Student: A lone phenylalanine sits on a strand in the site on our target, a DUF2188 domain-containing protein from Kaistia.

The target's sequence: MFDSAVYYVQPNEDRGYAIVSQSGSQIGAFTSHDVAVSMAKHLGHSAAELGMAARVFERSAENEETLVYERWPIRVADLPWDAVTD

The starting minibinder, 94 residues long: SIFKKHILAGAELAAIMDNPDIRASLSKSSLKKLMRLSRRIRRQVRKLMKGYSKKKLKDLKKTMRKFIAEMAKQKGDFDAGFNKKNAFMKVLAQ

Backbone model:
Amino acid sequence: MFDSAVYYVQPNEDRGYAIVSQSGSQIGAFTSHDVAVSMAKHLGHSAAELGMAARVFERSAENEETLVYERWPIRVADLPWDAVTD
Amino acid sequence: SIFKKHILAGAELAAIMDNPDIRASLSKSSLKKLMRLSRRIRRQVRKLMKGYSKKKLKDLKKTMRKFIAEMAKQKGDFDAGFNKKNAFMKVLAQ
């Protein structure tokens, strides 16, 4: 079972593009669309290396979502839990 | 879990430096500092993944704050908008 990491590249309210998490929290903002997409893909790759299923969507001004990156976990054995919880 | 959120946030911050477009937009001194901080964050994330301790988490958060402070100085194409609503700042506030 894998946790998922989802990122959205969307128009920023002023200019440019924001990367937001699936919770809606802003991760970063960029003036270039290509830089924002590239950065979101790097974030997804990093999440996959931690054992998460990563997806990156692009949102249009009309809120249409297009999948632009998907990565299955690279190393499941590196999942962060070796601690016992209740 | 807050522990997993800190590990993910640390990995995400360090991954910023993997983007060649972001690296190209930094001054040489800022690039050097951010690369050093990125490597430290990755080490601290790996240590935290091996076993939790309050000290390991505190050290990671301190390094992440230094990274964010240096990034907040940057201007240009990659203006990251580091502010109180930024996802990294929310994680660091707990």

How should I read the comparisons?

Tutor: Structures and outcomes alike are computed, not measured. Each round makes substitutions in the best design so far, and residues are the binder's unless I assign them to the target.

Student: What happens with Lys50Arg, Ala80Arg and Phe88Asp?

Tutor: Predicted affinity is lower, so the start stays. No reliable pose emerges. Phe88 in helix 5 originally rests on target Ile27, a greasy partner that probably suits aspartate poorly. Loop residue Ala80 only grazes the target and Lys50 in helix 3 has no stable contact, but any of the three substitutions could contribute.

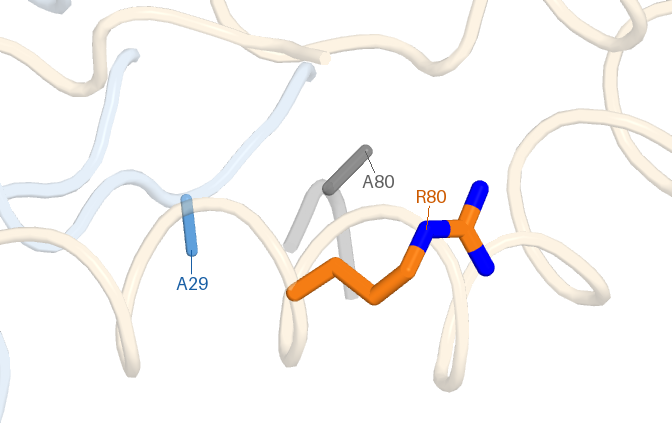
Ala80Arg overlaid on the earlier pose near target Ala29, with the old side chain gray, the new one orange and target residues blue. Throughout, dashed lines are the polar contacts of just the one model drawn; the text follows the consensus of the predictions, so the two can differ.

Student: And Asp79Leu alone?

Tutor: It is predicted to impair binding and is dropped. Asp79, in a loop, just brushes target Ala29, and the variant cannot be placed confidently. So faint a contact does not explain the loss.

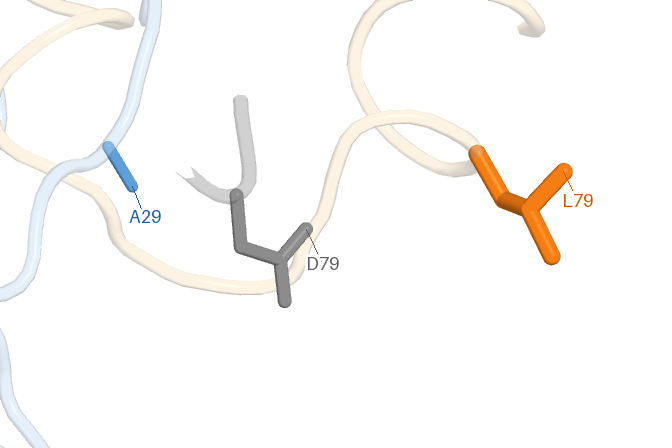
Asp79Leu overlaid on the earlier pose beside target Ala29.

Student: What about Asn86Met?

Tutor: That variant is predicted to bind more weakly, so we keep the start. Loop residue Asn86 hydrogen-bonds to the backbone of target Ile27. Methionine has no amide to do that job, a likely cause, although its own placement is uncertain.

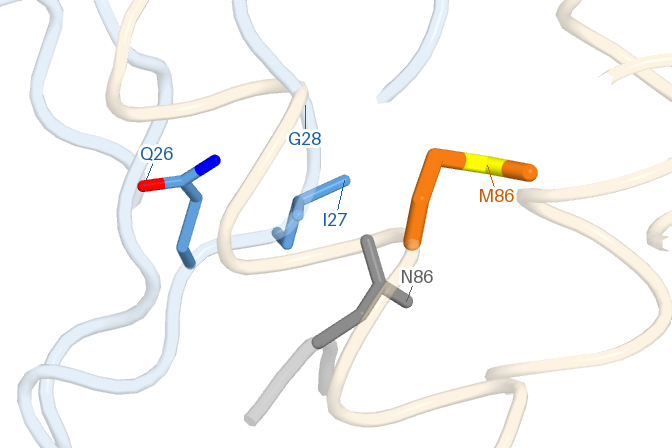
Asn86Met overlaid on the earlier pose by target Gln26, Ile27 and Gly28.

Student: How do Lys4His and Asn19Ser fare?

Tutor: Predicted affinity is higher, and both carry forward. In helix 1, position 4 trades a salt bridge with target Asp3 and packing on target Trp81 for packing on target Met1 and Phe2. Loop residue Asn19 hydrogen-bonds to target Ser38 and leans on target His42, whereas the smaller serine only skims target Met39 and His42. Elsewhere, Gly76 and Asp79 gain contacts with target Arg15. Neither substitution can take sole credit.

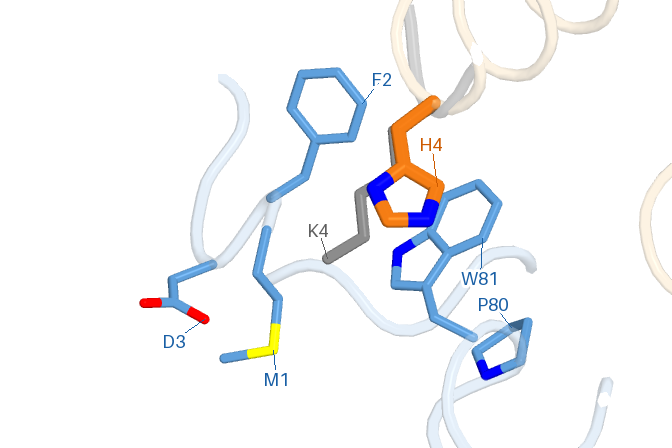
Lys4His with target Met1, Phe2, Asp3 and Trp81.

Student: What do Ile16Phe, Gly51Phe and Asn86Ile do?

Tutor: They are predicted to impair binding greatly and are discarded. There is no trustworthy pose. Isoleucine cannot reproduce Asn86's hydrogen bonds to the backbone of target Gln26 and Ile27, and phenylalanine may crowd the spot where Ile16 of helix 1 meets target Met39. Gly51 has no lasting target contact, though its loop may need glycine's flexibility.

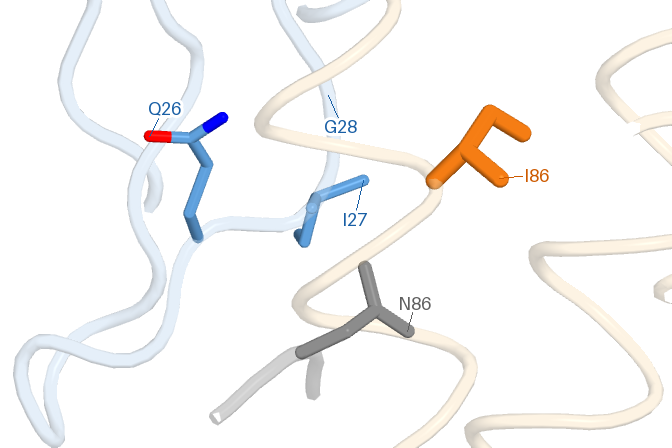
Asn86Ile overlaid on the earlier pose near target Gln26, Ile27 and Gly28.

Student: And Glu12Val, Ala15Met and Asp21Phe?

Tutor: Predicted affinity is far lower, so none is kept. Glu12 in helix 1 hydrogen-bonds to target Tyr7 and lies against that ring and target Leu43; valine cannot make that bond. Ala15 sits lightly against the target helix around Leu43, and Asp21 in helix 2 touches target Val35. Added bulk might clash at either, but the variant has no dependable pose to show it.

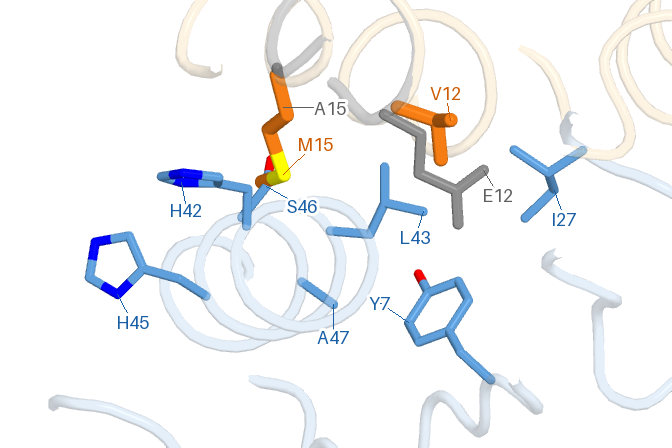
Glu12Val and Ala15Met overlaid on the earlier pose with target Tyr7, His42, Leu43 and Ser46.

Student: What comes of Leu8Met, Asp18Ala and Ala87Glu?

Tutor: The design is predicted to bind much more weakly and is set aside. Its placement is unresolved. Beforehand, Leu8 and Asp18 of helix 1 meet target Met52 and His42, respectively. Ala87 in helix 5 nestles against target Ser25 and Ile27 while pairing backbones with target Gln26, so a charge may be unwelcome there.

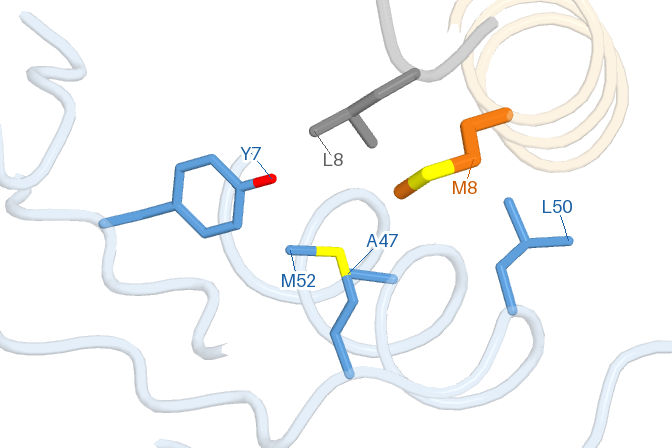
Leu8Met among target Tyr7, Ala47, Leu50 and Met52.

Student: What about His4Lys, Leu31Ala and Ala72Lys?

Tutor: Together they are predicted to improve binding, giving the new best design so far. His4 packs against target Met1 and Phe2, while the restored lysine merely brushes those and target Asp3. Positions 31 in helix 3 and 72 in helix 4 have no persistent target contact before or after. The contacts leave this gain unexplained.

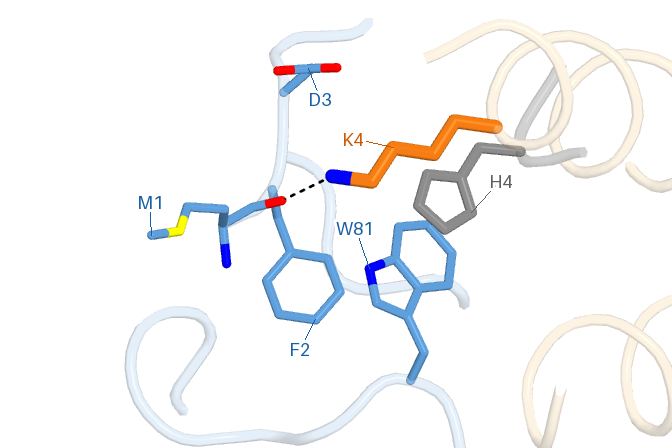
His4Lys with target Met1, Phe2, Asp3 and Trp81.

Student: And Ala80Phe alone?

Tutor: Predicted affinity is much higher, and Phe80 carries forward. Alanine hardly reaches target Ile27 and Gly28, but the ring settles against target Gly28 and Phe30, the phenylalanine you mentioned. Glycine's lack of a side chain plausibly leaves room for a flat ring beside an aromatic neighbour. Nearby, Asp77 gains packing on target Thr31, while Phe78 loses it on target Gly28.

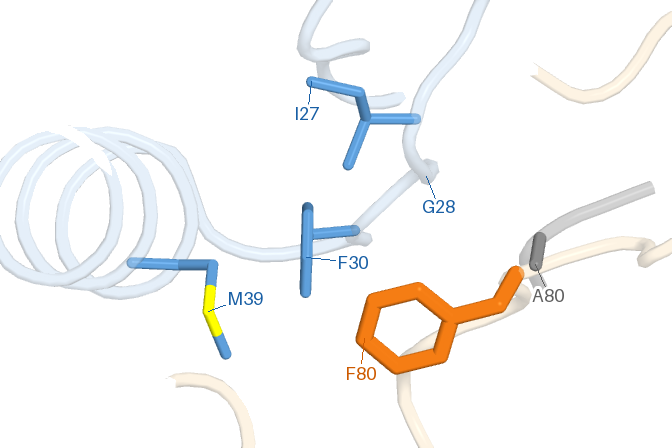
Ala80Phe with target Ile27, Gly28, Phe30 and Met39.

Student: How does Phe80Ile compare?

Tutor: It is predicted to bind more weakly, so phenylalanine stays. Isoleucine only grazes target Ile27 and Gly28, losing the packing on target Phe30, and Asp77 no longer packs against target Thr31. Hydrophobicity alone seems insufficient without the ring's shape and reach.

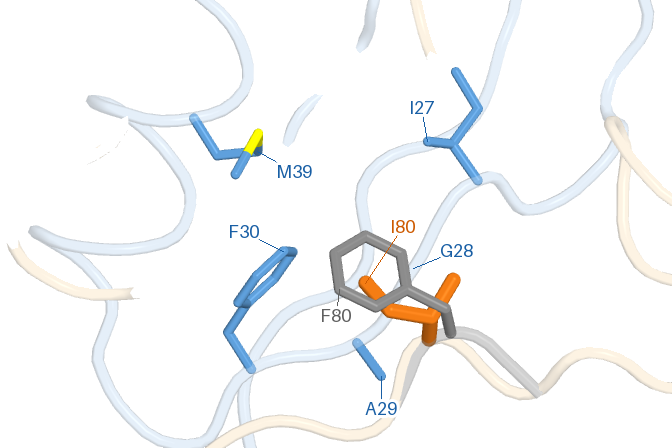
Phe80Ile beside target Ile27, Gly28 and Phe30.

Student: What happens with Leu8His, Ile16Ala and Phe80Asn?

Tutor: Predicted affinity is far lower, and all are dropped. No convincing pose remains. Each alters a nonpolar contact: Leu8 with target Ala47 and Met52, Ile16 with target Met39, and Phe80 with target Gly28 and Phe30. More polar or shorter replacements probably cover these surfaces poorly, though their effects cannot be separated.

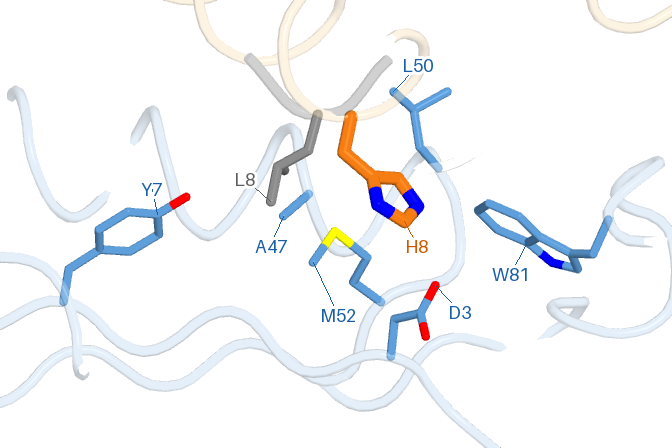
Leu8His among target Tyr7, Ala47, Leu50 and Met52.

Student: And Ser19Tyr?

Tutor: It is predicted to impair binding severely, so serine remains. Where serine scarcely touches the target, tyrosine presses against target Val35, Ser38, Met39 and His42. However, Asp21 loses its packing on target Val35, as does Asp77 on target Thr31. The large ring may win local contacts by shifting the rest of the binder.

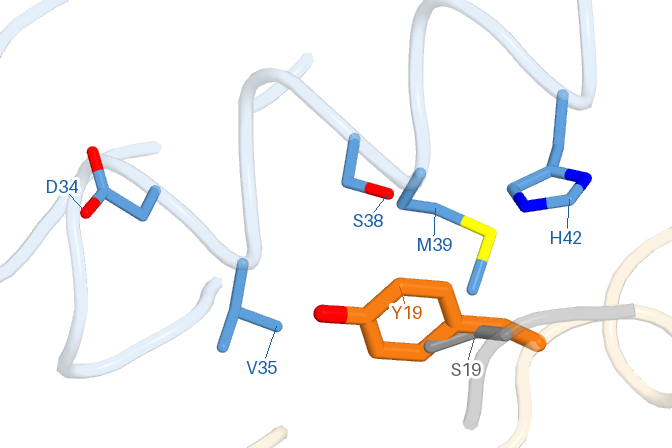
Ser19Tyr with target Val35, Ser38, Met39 and His42.

Student: How does the round with Ser1Arg, Met49Phe and Lys85Leu go?

Tutor: This variant is predicted to bind far more weakly and is not kept. Its pose is uncertain. Met49 in helix 3 lies against target Leu50, where a rigid ring might fit less well than a flexible chain. Loop residues Ser1, near target Asp86, and Lys85, near target Ser25 and Gln26, make only glancing contacts but cannot be ruled out.

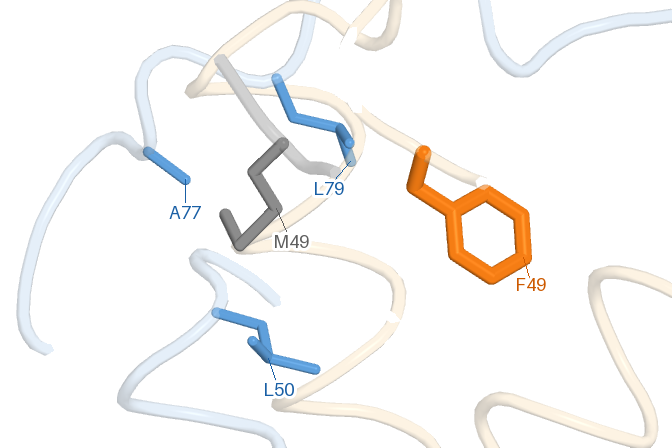
Met49Phe overlaid on the earlier pose near target Leu50, Ala77 and Leu79.

Student: What about Lys4Asn, Asp21Leu and Phe80Leu?

Tutor: Predicted affinity is lower, leaving the best design so far unchanged. In that design Lys4 forms a salt bridge with target Asp3, whereas neutral asparagine finds no steady partner. Leu21 meets target Val35 as aspartate does, and Leu80 only skims target Ile27, Gly28 and Phe30. The missing charge, the missing ring or both could be responsible.

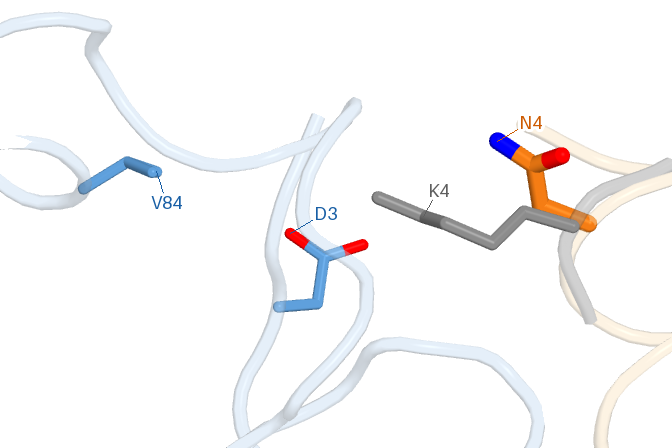
Lys4Asn with target Asp3 and Val84.

Student: And Phe3Tyr with Ala87Leu?

Tutor: Predicted affinity is about the same, and neither is adopted. Either ring at position 3 of helix 1 just brushes the target around Val84. Leu87 preserves the packing on target Ser25 and Ile27 and the backbone bond to target Gln26, suggesting room for a larger nonpolar side chain.

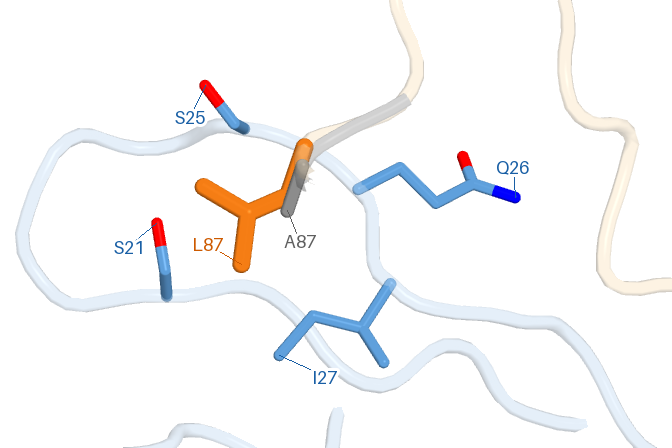
Ala87Leu with target Ser25, Gln26 and Ile27.

Student: What do Lys5Glu and Ala15Ser do?

Tutor: They leave predicted binding essentially unchanged and are not carried forward. Position 5 in helix 1 has no stable target contact with either charge. Ser15 keeps alanine's light touch on target His42, Leu43 and Ser46 and also grazes target Met39, while Ile22 loses its packing there. Another small residue seems tolerable at 15.

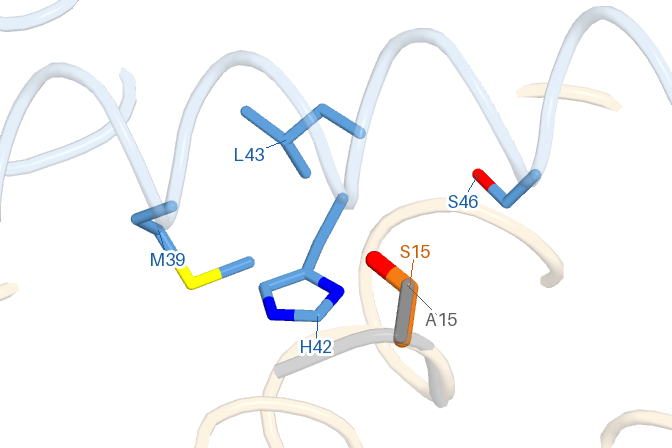
Ala15Ser facing target Met39, His42, Leu43 and Ser46.

Student: And Phe3Trp, Asp21Trp and Asn86Tyr?

Tutor: They are predicted to impair binding and are dropped. Trp3 loses the faint contact with target Val84, while Trp21 still meets target Val35. Tyr86 packs against and hydrogen-bonds to target Gln26, replacing asparagine's bonds to the target backbone, and Ala87 loses its packing on target Ser25 and Ile27. This fits a preference for asparagine at 86, without isolating it.

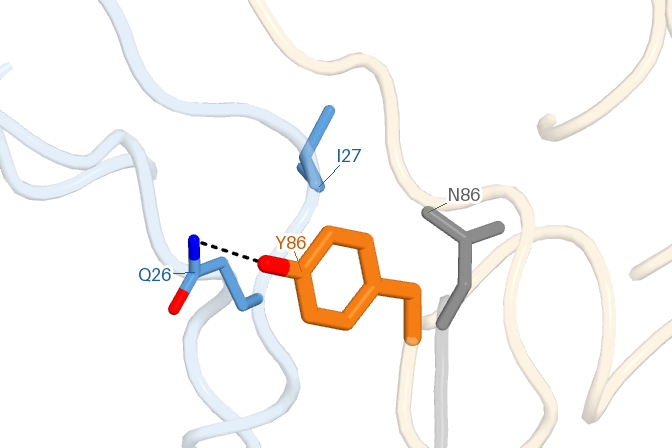
Asn86Tyr beside target Gln26 and Ile27.

Student: Which design ranks highest overall?

Tutor: The one carrying Asn19Ser, Leu31Ala, Ala72Lys and Ala80Phe. It has a confidently modelled interface and is predicted to bind much more tightly than the start.

Its sequence: SIFKKHILAGAELAAIMDSPDIRASLSKSSAKKLMRLSRRIRRQVRKLMKGYSKKKLKDLKKTMRKFIAEMKKQKGDFDFGFNKKNAFMKVLAQ

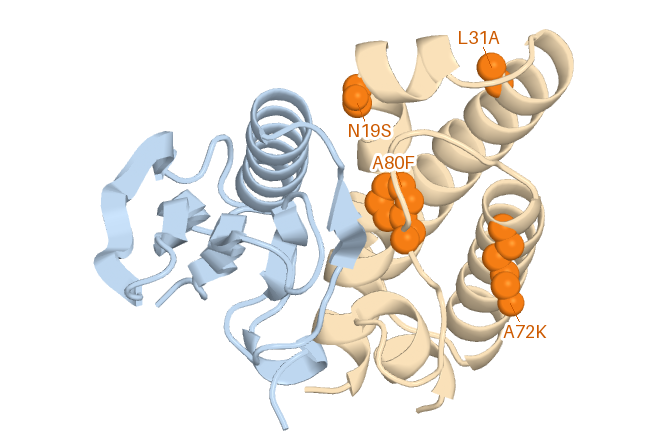
The whole final complex, target pale blue and binder pale orange, with side chains that differ from the start as orange spheres.

Student: So what does this target want from a binder?

Tutor: Along the target's strand, the predictions favor phenylalanine at 80 against target Gly28 and Phe30, asparagine at 86 bonding to the target backbone, and aspartate over leucine at 79. Single substitutions support each. Asp77, Asp79 and Ala87 pair backbones with target Thr31, Ala29 and Gln26, while Phe78 and Phe88 cover target Phe30 and Ile27.

Around the target's helix, the favored design sets nonpolar Ile7, Leu8, Ile16 and Met49 against a surface formed by target Met39, Ala47, Leu50 and Met52. Glu12 bonds to target Tyr7, and Lys4 pairs with target Asp3. These preferences are less certain, resting on modelled contacts and combined substitutions.

The predictions also favor keeping 19 small, and perhaps 15. They argue against tyrosine at 19, removing the ring at 80, replacing the amide at 86 and, more tentatively, putting polar side chains on the nonpolar patches.